# Shaping a minibinder against gentisate 1,2-dioxygenase

A proline on a loop of gentisate 1,2-dioxygenase, from the Rhizobium/Agrobacterium group, offers its rigid, nonpolar ring to an 80-residue minibinder. Beside it, a strand near the end of the target chain presents backbone groups for pairing.

Target sequence: MDHVDGTVSSYLAMKASLTNLTNRPSKVWTAASLDALRQNLRHTAEDVLGLTHGSSHEDAELFDGMALEYQWIRCAEEMGMHSHSWWHLFFVISGEVRIRLEGGNERLLQSGDVAFVPPGALHGFRNDDPSIDVVMYSLTNKAELARIGQFGTVVPIAVE

Starting binder: SLTLVEQVKKVFDVLKERHKDDKEVQKQLEKLEKKLLEIAKEFEENNEDYMMAWLNLVNGDRYLIIYRFKKLQLFQIVNN

The two are predicted to dock like this:
Amino acid sequence: MDHVDGTVSSYLAMKASLTNLTNRPSKVWTAASLDALRQNLRHTAEDVLGLTHGSSHEDAELFDGMALEYQWIRCAEEMGMHSHSWWHLFFVISGEVRIRLEGGNERLLQSGDVAFVPPGALHGFRNDDPSIDVVMYSLTNKAELARIGQFGTVVPIAVE
Amino acid sequence: SLTLVEQVKKVFDVLKERHKDDKEVQKQLEKLEKKLLEIAKEFEENNEDYMMAWLNLVNGDRYLIIYRFKKLQLFQIVNN
Repeated sequence: MDHVDGTVSSYLAMKASLTNLTNRPSKVWTAASLDALRQNLRHTAEDVLGLTHGSSHEDAELFDGMALEYQWIRCAEEMGMHSHSWWHLFFVISGEVRIRLEGGNERLLQSGDVAFVPPGALHGFRNDDPSIDVVMYSLTNKAELARIGQFGTVVPIAVE
Repeated sequence: SLTLVEQVKKVFDVLKERHKDDKEVQKQLEKLEKKLLEIAKEFEENNEDYMMAWLNLVNGDRYLIIYRFKKLQLFQIVNN
């Protein structure tokens, strides 16, 4: 999708960005290591880890404008309805979670299920299990949006 | 029942009203509307069912426009 307002980058900035992408090393995050980190953080306010090459997990680019996150919803908790400028692909790894969408639409997701949430779409999650956390991966384009100044929460404006 | 072209015009009417006192933004909105109408016309000719555009206005305001399910939605981006 082309932007209505175009930007121009210098050739040197563009070349440096492309070179940086090709120099990124292969990385592995094991399920056991991520689970251990989750368990250590379970008593804190943290509920997401960025799988990154850098220091910030919220805005850090994994590659090609993508950010990859390891996310959990504790037993009997929920993530409230919200919307933002980036899309999500959610991959449920363990547990069962109710995804809530616009118009009161809900769907139970199980381990192995995938959900796509487009930009601007309201969504939330509810974990009704009294004892089992939900674990998901989330792939997003938030890194690309940060580069082009379009990263953020969105507020609908009425048109008629 | 509204066409995509009609909906783009309505979106830009809203944007022009919101920024009615900003002469430079008005100039920008006129140019952006022309570009998006050209895209919308091609989109209708090709029976496309999805369109997305980001608007970065010269005053710093940012908007997201999404077309899906025959409806054009307008959002303001409010947080970084």

All structures and binding effects here are computed rather than measured, with each outcome reflecting how a predicted interface is rated.

The binder's third strand pairs with the target's Thr153, Val155 and Ile157. Its other two strands cover that proline, Pro119, and the region around Gln150, while its first helix meets the target's tail. Every residue numbered above 80 below is the target's; the rest are the binder's. Each variant is made from, and compared with, the best design so far, called the template.

## The sheet face and its edge

Variant 1 changes valine 11 to alanine, tryptophan 54 to tyrosine and asparagine 56 to lysine. Val11 rests on the target's Val159, Trp54 lies against Leu145 and Gln150, and Asn56 hydrogen-bonds to Gln150 and the Ile148 backbone. Is there any binding benefit?

Result: Yes, a predicted benefit, and all three changes enter the template. Tyr54 keeps both of tryptophan's partners and adds a hydrogen bond to the target's Ser85 backbone, while Leu64 gains contact with Pro119 and Ile77 with Ser85. Ala11 and Lys56 only graze the target. The smaller, hydroxyl-bearing ring may seat the sheet better, though its effect is not isolated.

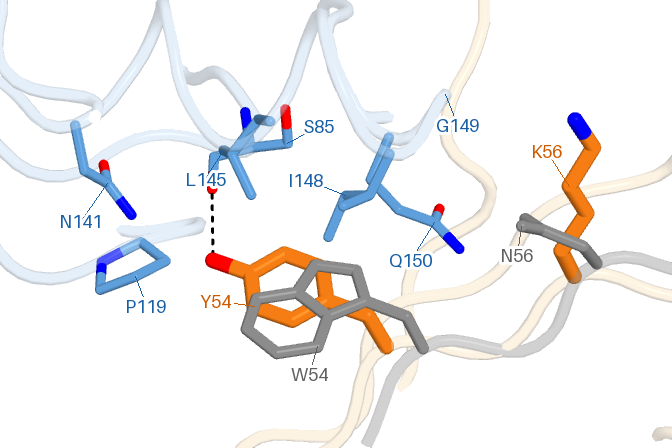
Tryptophan 54 to tyrosine and asparagine 56 to lysine, with old side chains gray, new ones orange and target residues, including Ser85, Leu145 and Gln150, blue. These views use one predicted model apiece and draw its polar contacts as dashes; the discussion ignores those that don't recur across predictions.

Variant 2 changes glutamine 73 to arginine on the third strand, where Gln73 just brushes the target's Glu102. What is the verdict?

Result: Detrimental, by prediction. Arg73 forms a salt bridge with Glu102, but the binder's Arg68 loses its own. Trading one bridge for another may explain the lack of gain, though hardly the decline.

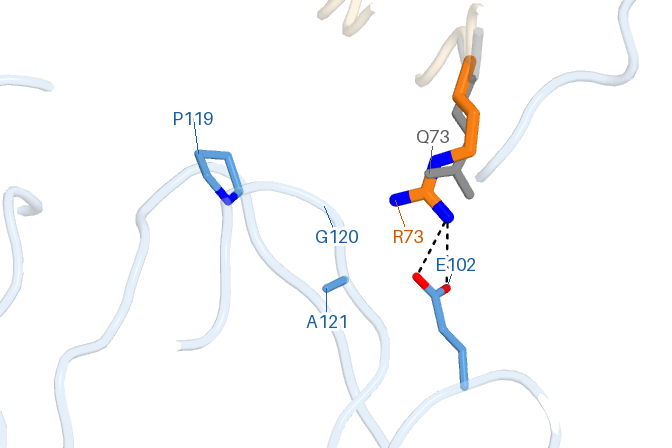
Glutamine 73 to arginine, near the target's Glu102 and Pro119.

Variant 3 changes arginine 18 to tryptophan, glutamine 73 to lysine and asparagine 80 to alanine. Arg18 leans on the target's Ile157, while Gln73 and Asn80 skim Glu102 and Phe151 respectively. Does it gain or lose affinity?

Result: It loses predicted affinity. Trp18 still meets Ile157, and Ala80 grazes Thr153. Lys73 takes over the Glu102 bridge from Arg68, and Leu64 leaves Pro119. No single change can be blamed.

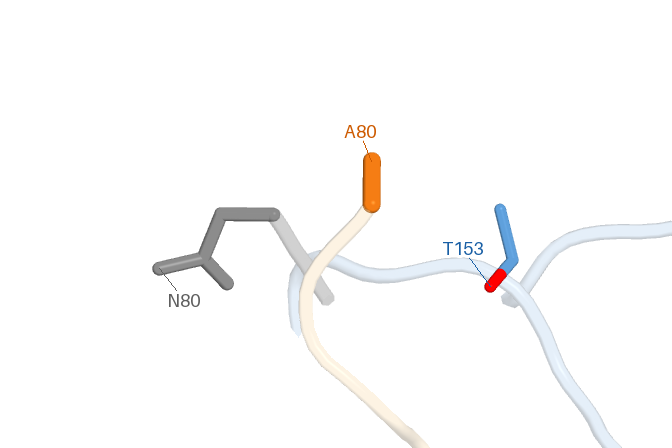
Asparagine 80 to alanine beside the target's Thr153, with the old binder laid onto the new pose.

## The strands around Gln150

Variant 4 changes isoleucine 77 to asparagine. From the third strand, Ile77 nestles against the target's Ser85, Gln150 and Gly152. Does binding benefit?

Result: No, it is a large predicted liability, and the binder can no longer be placed reliably. Asparagine is similar in size but polar, so it probably pays for shedding water without replacing isoleucine's packing.

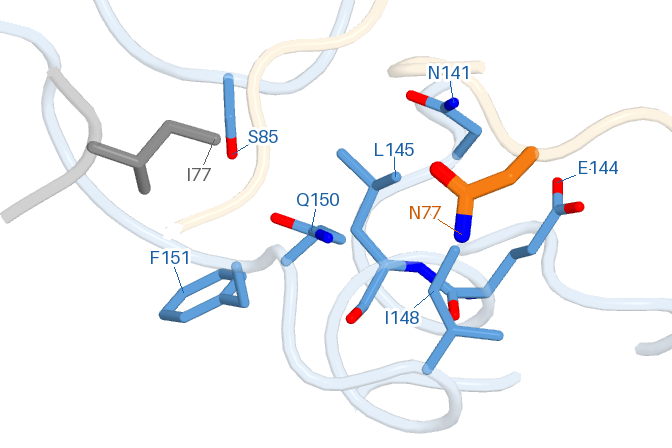
Isoleucine 77 to asparagine, overlaid on the earlier pose near the target's Ser85 and Gln150.

Variant 5 changes lysine 10 to tyrosine, tyrosine 54 to lysine, leucine 55 to glutamate and glutamine 73 to glutamate. Tyr54 engages the target's Ser85, Leu145 and Gln150. The others make light contact: Lys10 with Val159 and Glu160, Leu55 with Gln150, and Gln73 with Glu102. What is the verdict?

Result: Strongly detrimental in the prediction, with no dependable arrangement to inspect. Losing the ring against Leu145 is a plausible cause, as is placing a negative charge near Glu102.

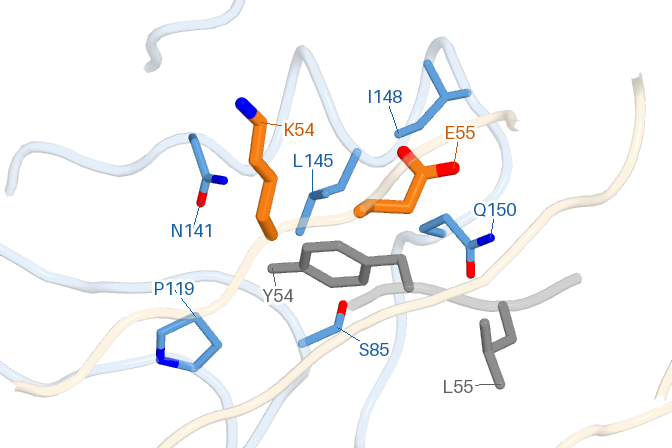
Tyrosine 54 to lysine and leucine 55 to glutamate, overlaid on the earlier pose near the target's Leu145 and Gln150.

Variant 6 changes tyrosine 54 to arginine, lysine 56 to threonine and valine 58 to proline. Tyr54 spans the target's Ser85, Leu145 and Gln150, Lys56 brushes Gly149 and Gln150, and Val58 sits in a loop without lasting target contact. Does affinity rise or fall?

Result: Predicted affinity falls steeply, and the binder's position becomes uncertain. Again a flexible, charged chain replaces Tyr54, suggesting that the ring matters, although proline could also distort the loop.

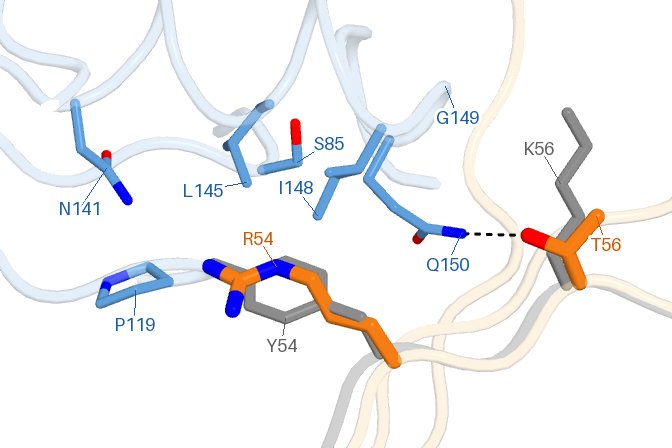
Tyrosine 54 to arginine and lysine 56 to threonine, near the target's Ser85, Leu145 and Gln150.

## The paired strand and its neighbors

Variant 7 changes valine 14 to lysine, leucine 55 to tyrosine, leucine 64 to serine and leucine 74 to isoleucine. Val14 skims the target's Ile157 through Val159, Leu55 brushes Gln150, and Leu64 covers Pro119. Leu74 pairs with the Ile157 backbone and lies against Ile157 and Val159. Is there any binding benefit?

Result: None; the set is a severe predicted liability and yields no trustworthy complex. Serine may be too small and polar to cover Pro119, and lysine brings charge toward a nonpolar stretch of the tail.

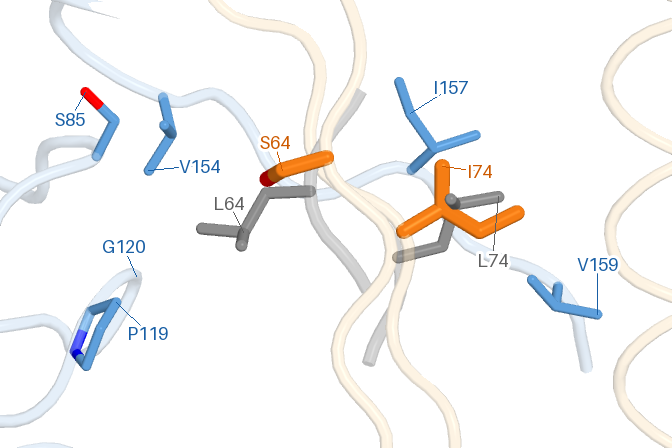
Leucine 74 to isoleucine and leucine 64 to serine, with the target's Pro119, Ile157 and Val159.

Variant 8 changes lysine 10 to asparagine, phenylalanine 75 to methionine and glutamine 76 to tryptophan. Lys10 grazes the target's tail, Phe75 sits against Gly120 and Val154 through Pro156, and Gln76 pairs with the Val155 backbone while touching Ile157. What is the verdict?

Result: Highly detrimental, as computed, with the docking unresolved. Methionine may not replace a broad ring linking the target's loop and strand, and tryptophan may crowd the pairing.

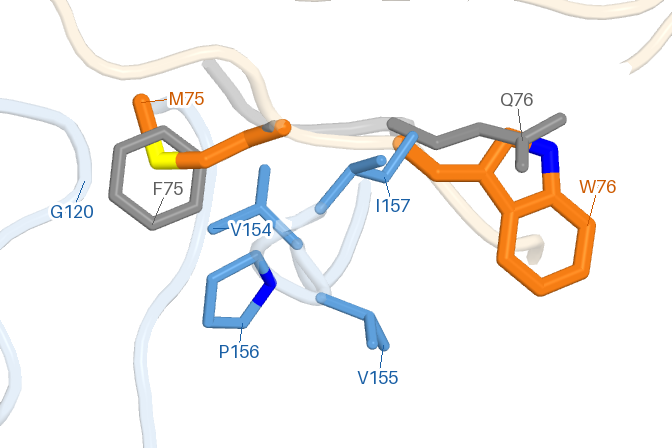
Phenylalanine 75 to methionine and glutamine 76 to tryptophan, with the target's Gly120 and Val154 through Ile157.

Variant 9 changes arginine 68 to valine, isoleucine 77 to lysine and asparagine 79 to proline. Arg68 forms the salt bridge with the target's Glu102, Ile77 meets Ser85, Gln150 and Gly152, and Asn79 skims Phe151 through Thr153. Does it gain or lose affinity?

Result: It is predicted to lose heavily, and no reliable placement emerges. A charge at position 77 plausibly suffers as asparagine does there, though the other changes may contribute.

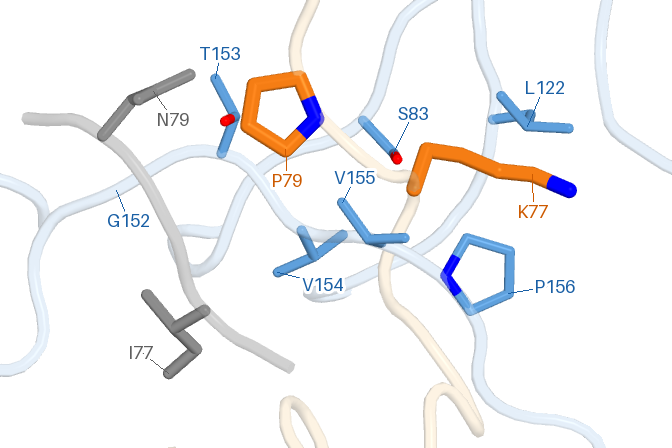
Isoleucine 77 to lysine and asparagine 79 to proline, overlaid on the earlier pose near the target's Gly152 through Pro156.

Variant 10 changes arginine 62 to histidine, arginine 68 to lysine and glutamine 76 to leucine. Arg62 hydrogen-bonds to the target's backbone at Gly149 and Phe151, Arg68 bridges to Glu102, and Gln76 contacts Val155 and Ile157. Does binding benefit?

Result: No, this is a major predicted liability, leaving the new contacts unknown. Lysine keeps the charge and leucine can still pair through its backbone, so suspicion falls tentatively on histidine's shorter reach.

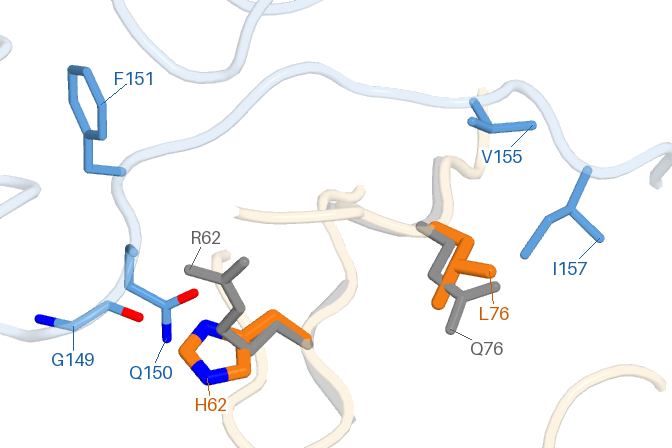
Glutamine 76 to leucine and arginine 62 to histidine, overlaid on the earlier pose near the target's Gly149, Phe151 and Val155.

## The Pro119 loop and its surroundings

Variant 11 changes isoleucine 66 to alanine on the second strand, where Ile66 presses against the target's Pro119. What is the verdict?

Result: Beneficial, by prediction, and Ala66 joins the template. It scarcely reaches Pro119, but Arg68 exchanges its Glu102 bridge for a hydrogen bond to the Pro119 backbone, and Asn80 gains one to Thr153. Less bulk may let neighboring residues settle more comfortably.

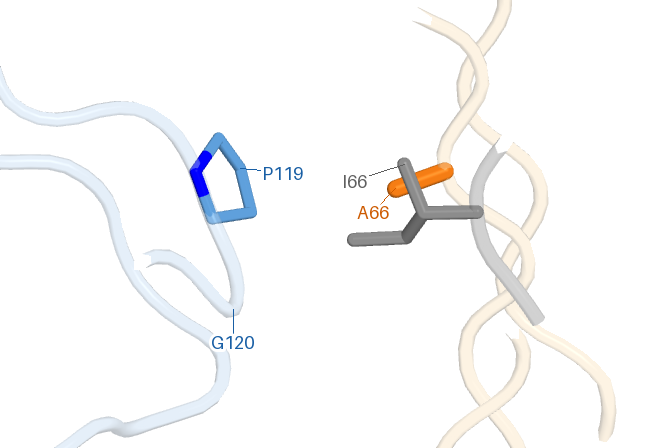
Isoleucine 66 to alanine, beside the target's Pro119 and Gly120.

Variant 12 changes glutamine 73 to arginine in this new template, where Gln73 still brushes the target's Glu102. Does affinity rise or fall?

Result: Modelled affinity falls sharply, with no credible bound arrangement. Arg68 has no bridge to lose here, so competition for Glu102 cannot be the whole story. The contacts leave this drop unexplained.

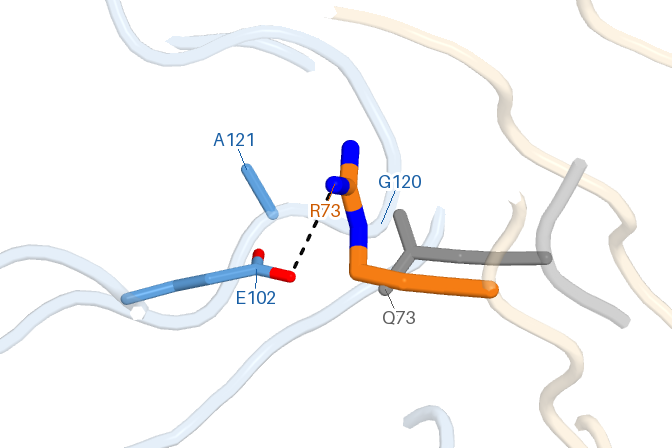
Glutamine 73 to arginine, near the target's Glu102, Gly120 and Ala121.

Variant 13 changes lysine 10 to tyrosine, leucine 55 to glutamate, arginine 62 to phenylalanine and phenylalanine 75 to glutamate. Lys10 now hydrogen-bonds to the target's Glu160 backbone, Leu55 grazes Gln150, Arg62 bonds to Gly149 and Phe151, and Phe75 covers Gly120 and Val154 through Pro156. Is there any binding benefit?

Result: None; the predicted penalty is large and the geometry uncertain. Phenylalanine cannot supply arginine's side-chain hydrogen bonds, and Glu75 would put charge on a nonpolar patch. Either could be costly.

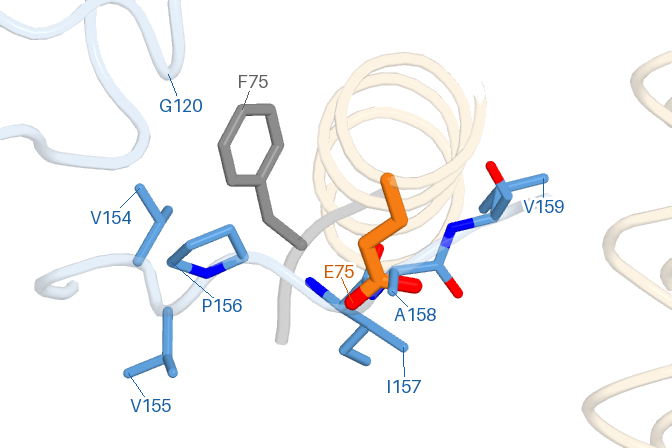
Phenylalanine 75 to glutamate, overlaid on the earlier pose near the target's Gly120, Val154 and Pro156.

Variant 14 changes leucine 64 to methionine on the second strand, where Leu64 rests on the target's Pro119. What is the verdict?

Result: Neutral in the prediction, so the template stays. Met64 reaches Ser85 as well as Pro119, but Ile77 loses Ser85 and Asn80 loses its bond to Thr153. The gain and losses may cancel.

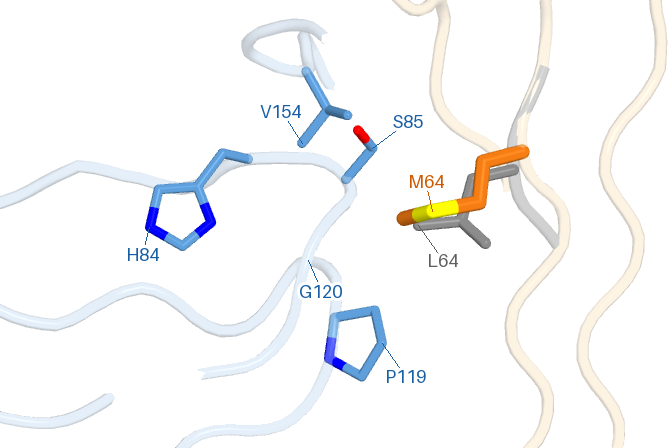
Leucine 64 to methionine, with the target's Ser85, Pro119 and Val154.

Variant 15 changes lysine 27 to alanine, methionine 52 to valine, leucine 64 to methionine and alanine 66 to threonine. Lys27, on the second helix, has no lasting target contact. Met52 and Leu64 lie against the target's Pro119, which Ala66 only skims. Does it gain or lose affinity?

Result: It gains predicted affinity, and all four changes enter the template. Val52 keeps contact with Pro119, Thr66 grazes it, and Met64 spans Ser85, Pro119 and Val154. Arg68 returns from the Pro119 backbone to Glu102. Since Met64 alone is neutral, the gain seems to need its companions, perhaps through repacking around the proline.

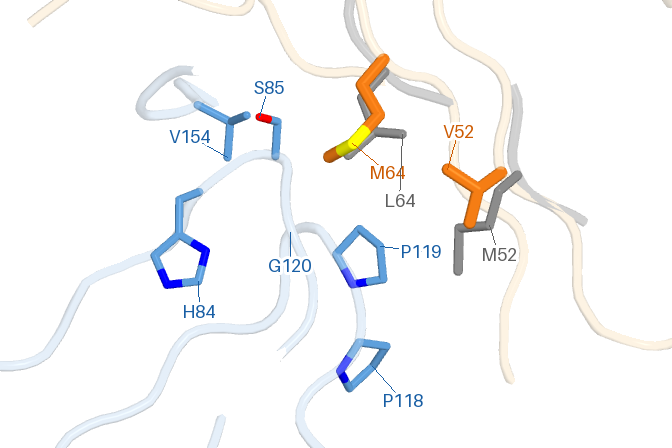
Leucine 64 to methionine and methionine 52 to valine, with the target's Ser85, Pro118, Pro119 and Val154.

Variant 16 changes arginine 62 to histidine, methionine 64 to arginine and phenylalanine 75 to tyrosine. Arg62 bonds to the target's Gly149 and Phe151, Met64 touches Ser85, Pro119 and Val154, and Phe75 covers Gly120 and Val154 through Pro156. Does binding benefit?

Result: No, it is a large computed liability, without a convincing docked structure. Histidine may fall short of the target backbone, while arginine's charge and tyrosine's hydroxyl may suit the largely nonpolar center poorly.

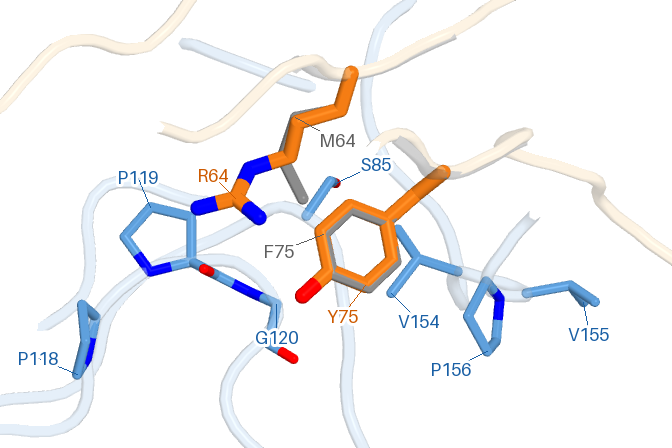
Phenylalanine 75 to tyrosine and methionine 64 to arginine, overlaid on the earlier pose near the target's Pro119 and Val154.

## The rim of the interface

Variant 17 changes glutamine 73 to arginine, now in a template where Gln73 makes no consistent target contact. What is the verdict?

Result: Predicted to be neutral, so Gln73 stays. Arg73 bridges to the target's Glu102 without displacing Arg68, but Val52 loses contact with Pro119 and Gln76 with Ile157. Lost packing may offset the added attraction.

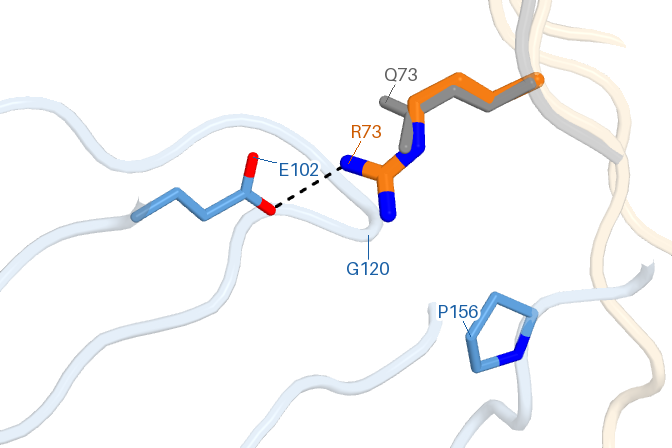
Glutamine 73 to arginine, near the target's Glu102, Gly120 and Pro156.

Variant 18 changes aspartate 61 to serine, at a second-strand position with no regular partner on the target. Does it gain or lose affinity?

Result: Neither; predicted affinity is about the same, and the template stays. Ser61 also makes no lasting contact, which probably explains the indifference.

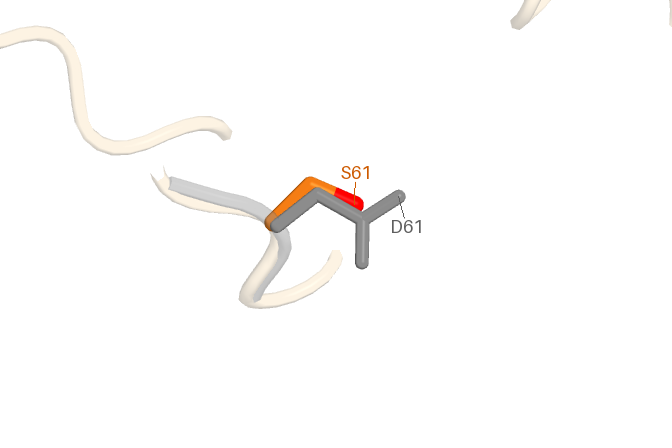
Aspartate 61 to serine, with no target residue close enough to draw.

## The whole interface

Variant 15 is the best design overall, predicted to bind far better than the start. It carries Ala11, Ala27, Val52, Tyr54, Lys56, Met64 and Thr66.

Final binder: SLTLVEQVKKAFDVLKERHKDDKEVQAQLEKLEKKLLEIAKEFEENNEDYMVAYLKLVNGDRYMITYRFKKLQLFQIVNN

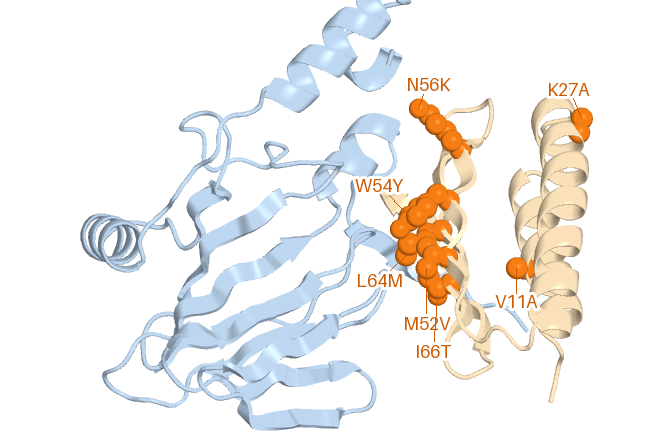
The final complex, with the target pale blue, the binder pale orange and side chains that differ from the start as orange spheres.

The predictions favor a binder whose Leu74, Gln76 and Val78 pair with the target's backbone, supported by nonpolar side chains at 75 and 77. Isoleucine at 77 has the most direct evidence. Grouped changes also point to phenylalanine at 75, tyrosine at 54 for the target's Ser85 and Leu145, and a long hydrogen-bond donor, arginine, at 62.

Around the target's Pro119, they favor nonpolar residues at 52 and 64 and something smaller than isoleucine at 66, with Arg68 reaching either Glu102 or the Pro119 backbone. They disfavor polar replacements at 77 and combinations that put charge at 54, 64 or 75. A positive charge at 73 is also best avoided: despite the nearby Glu102, its predicted effect ranges from neutral to severely harmful.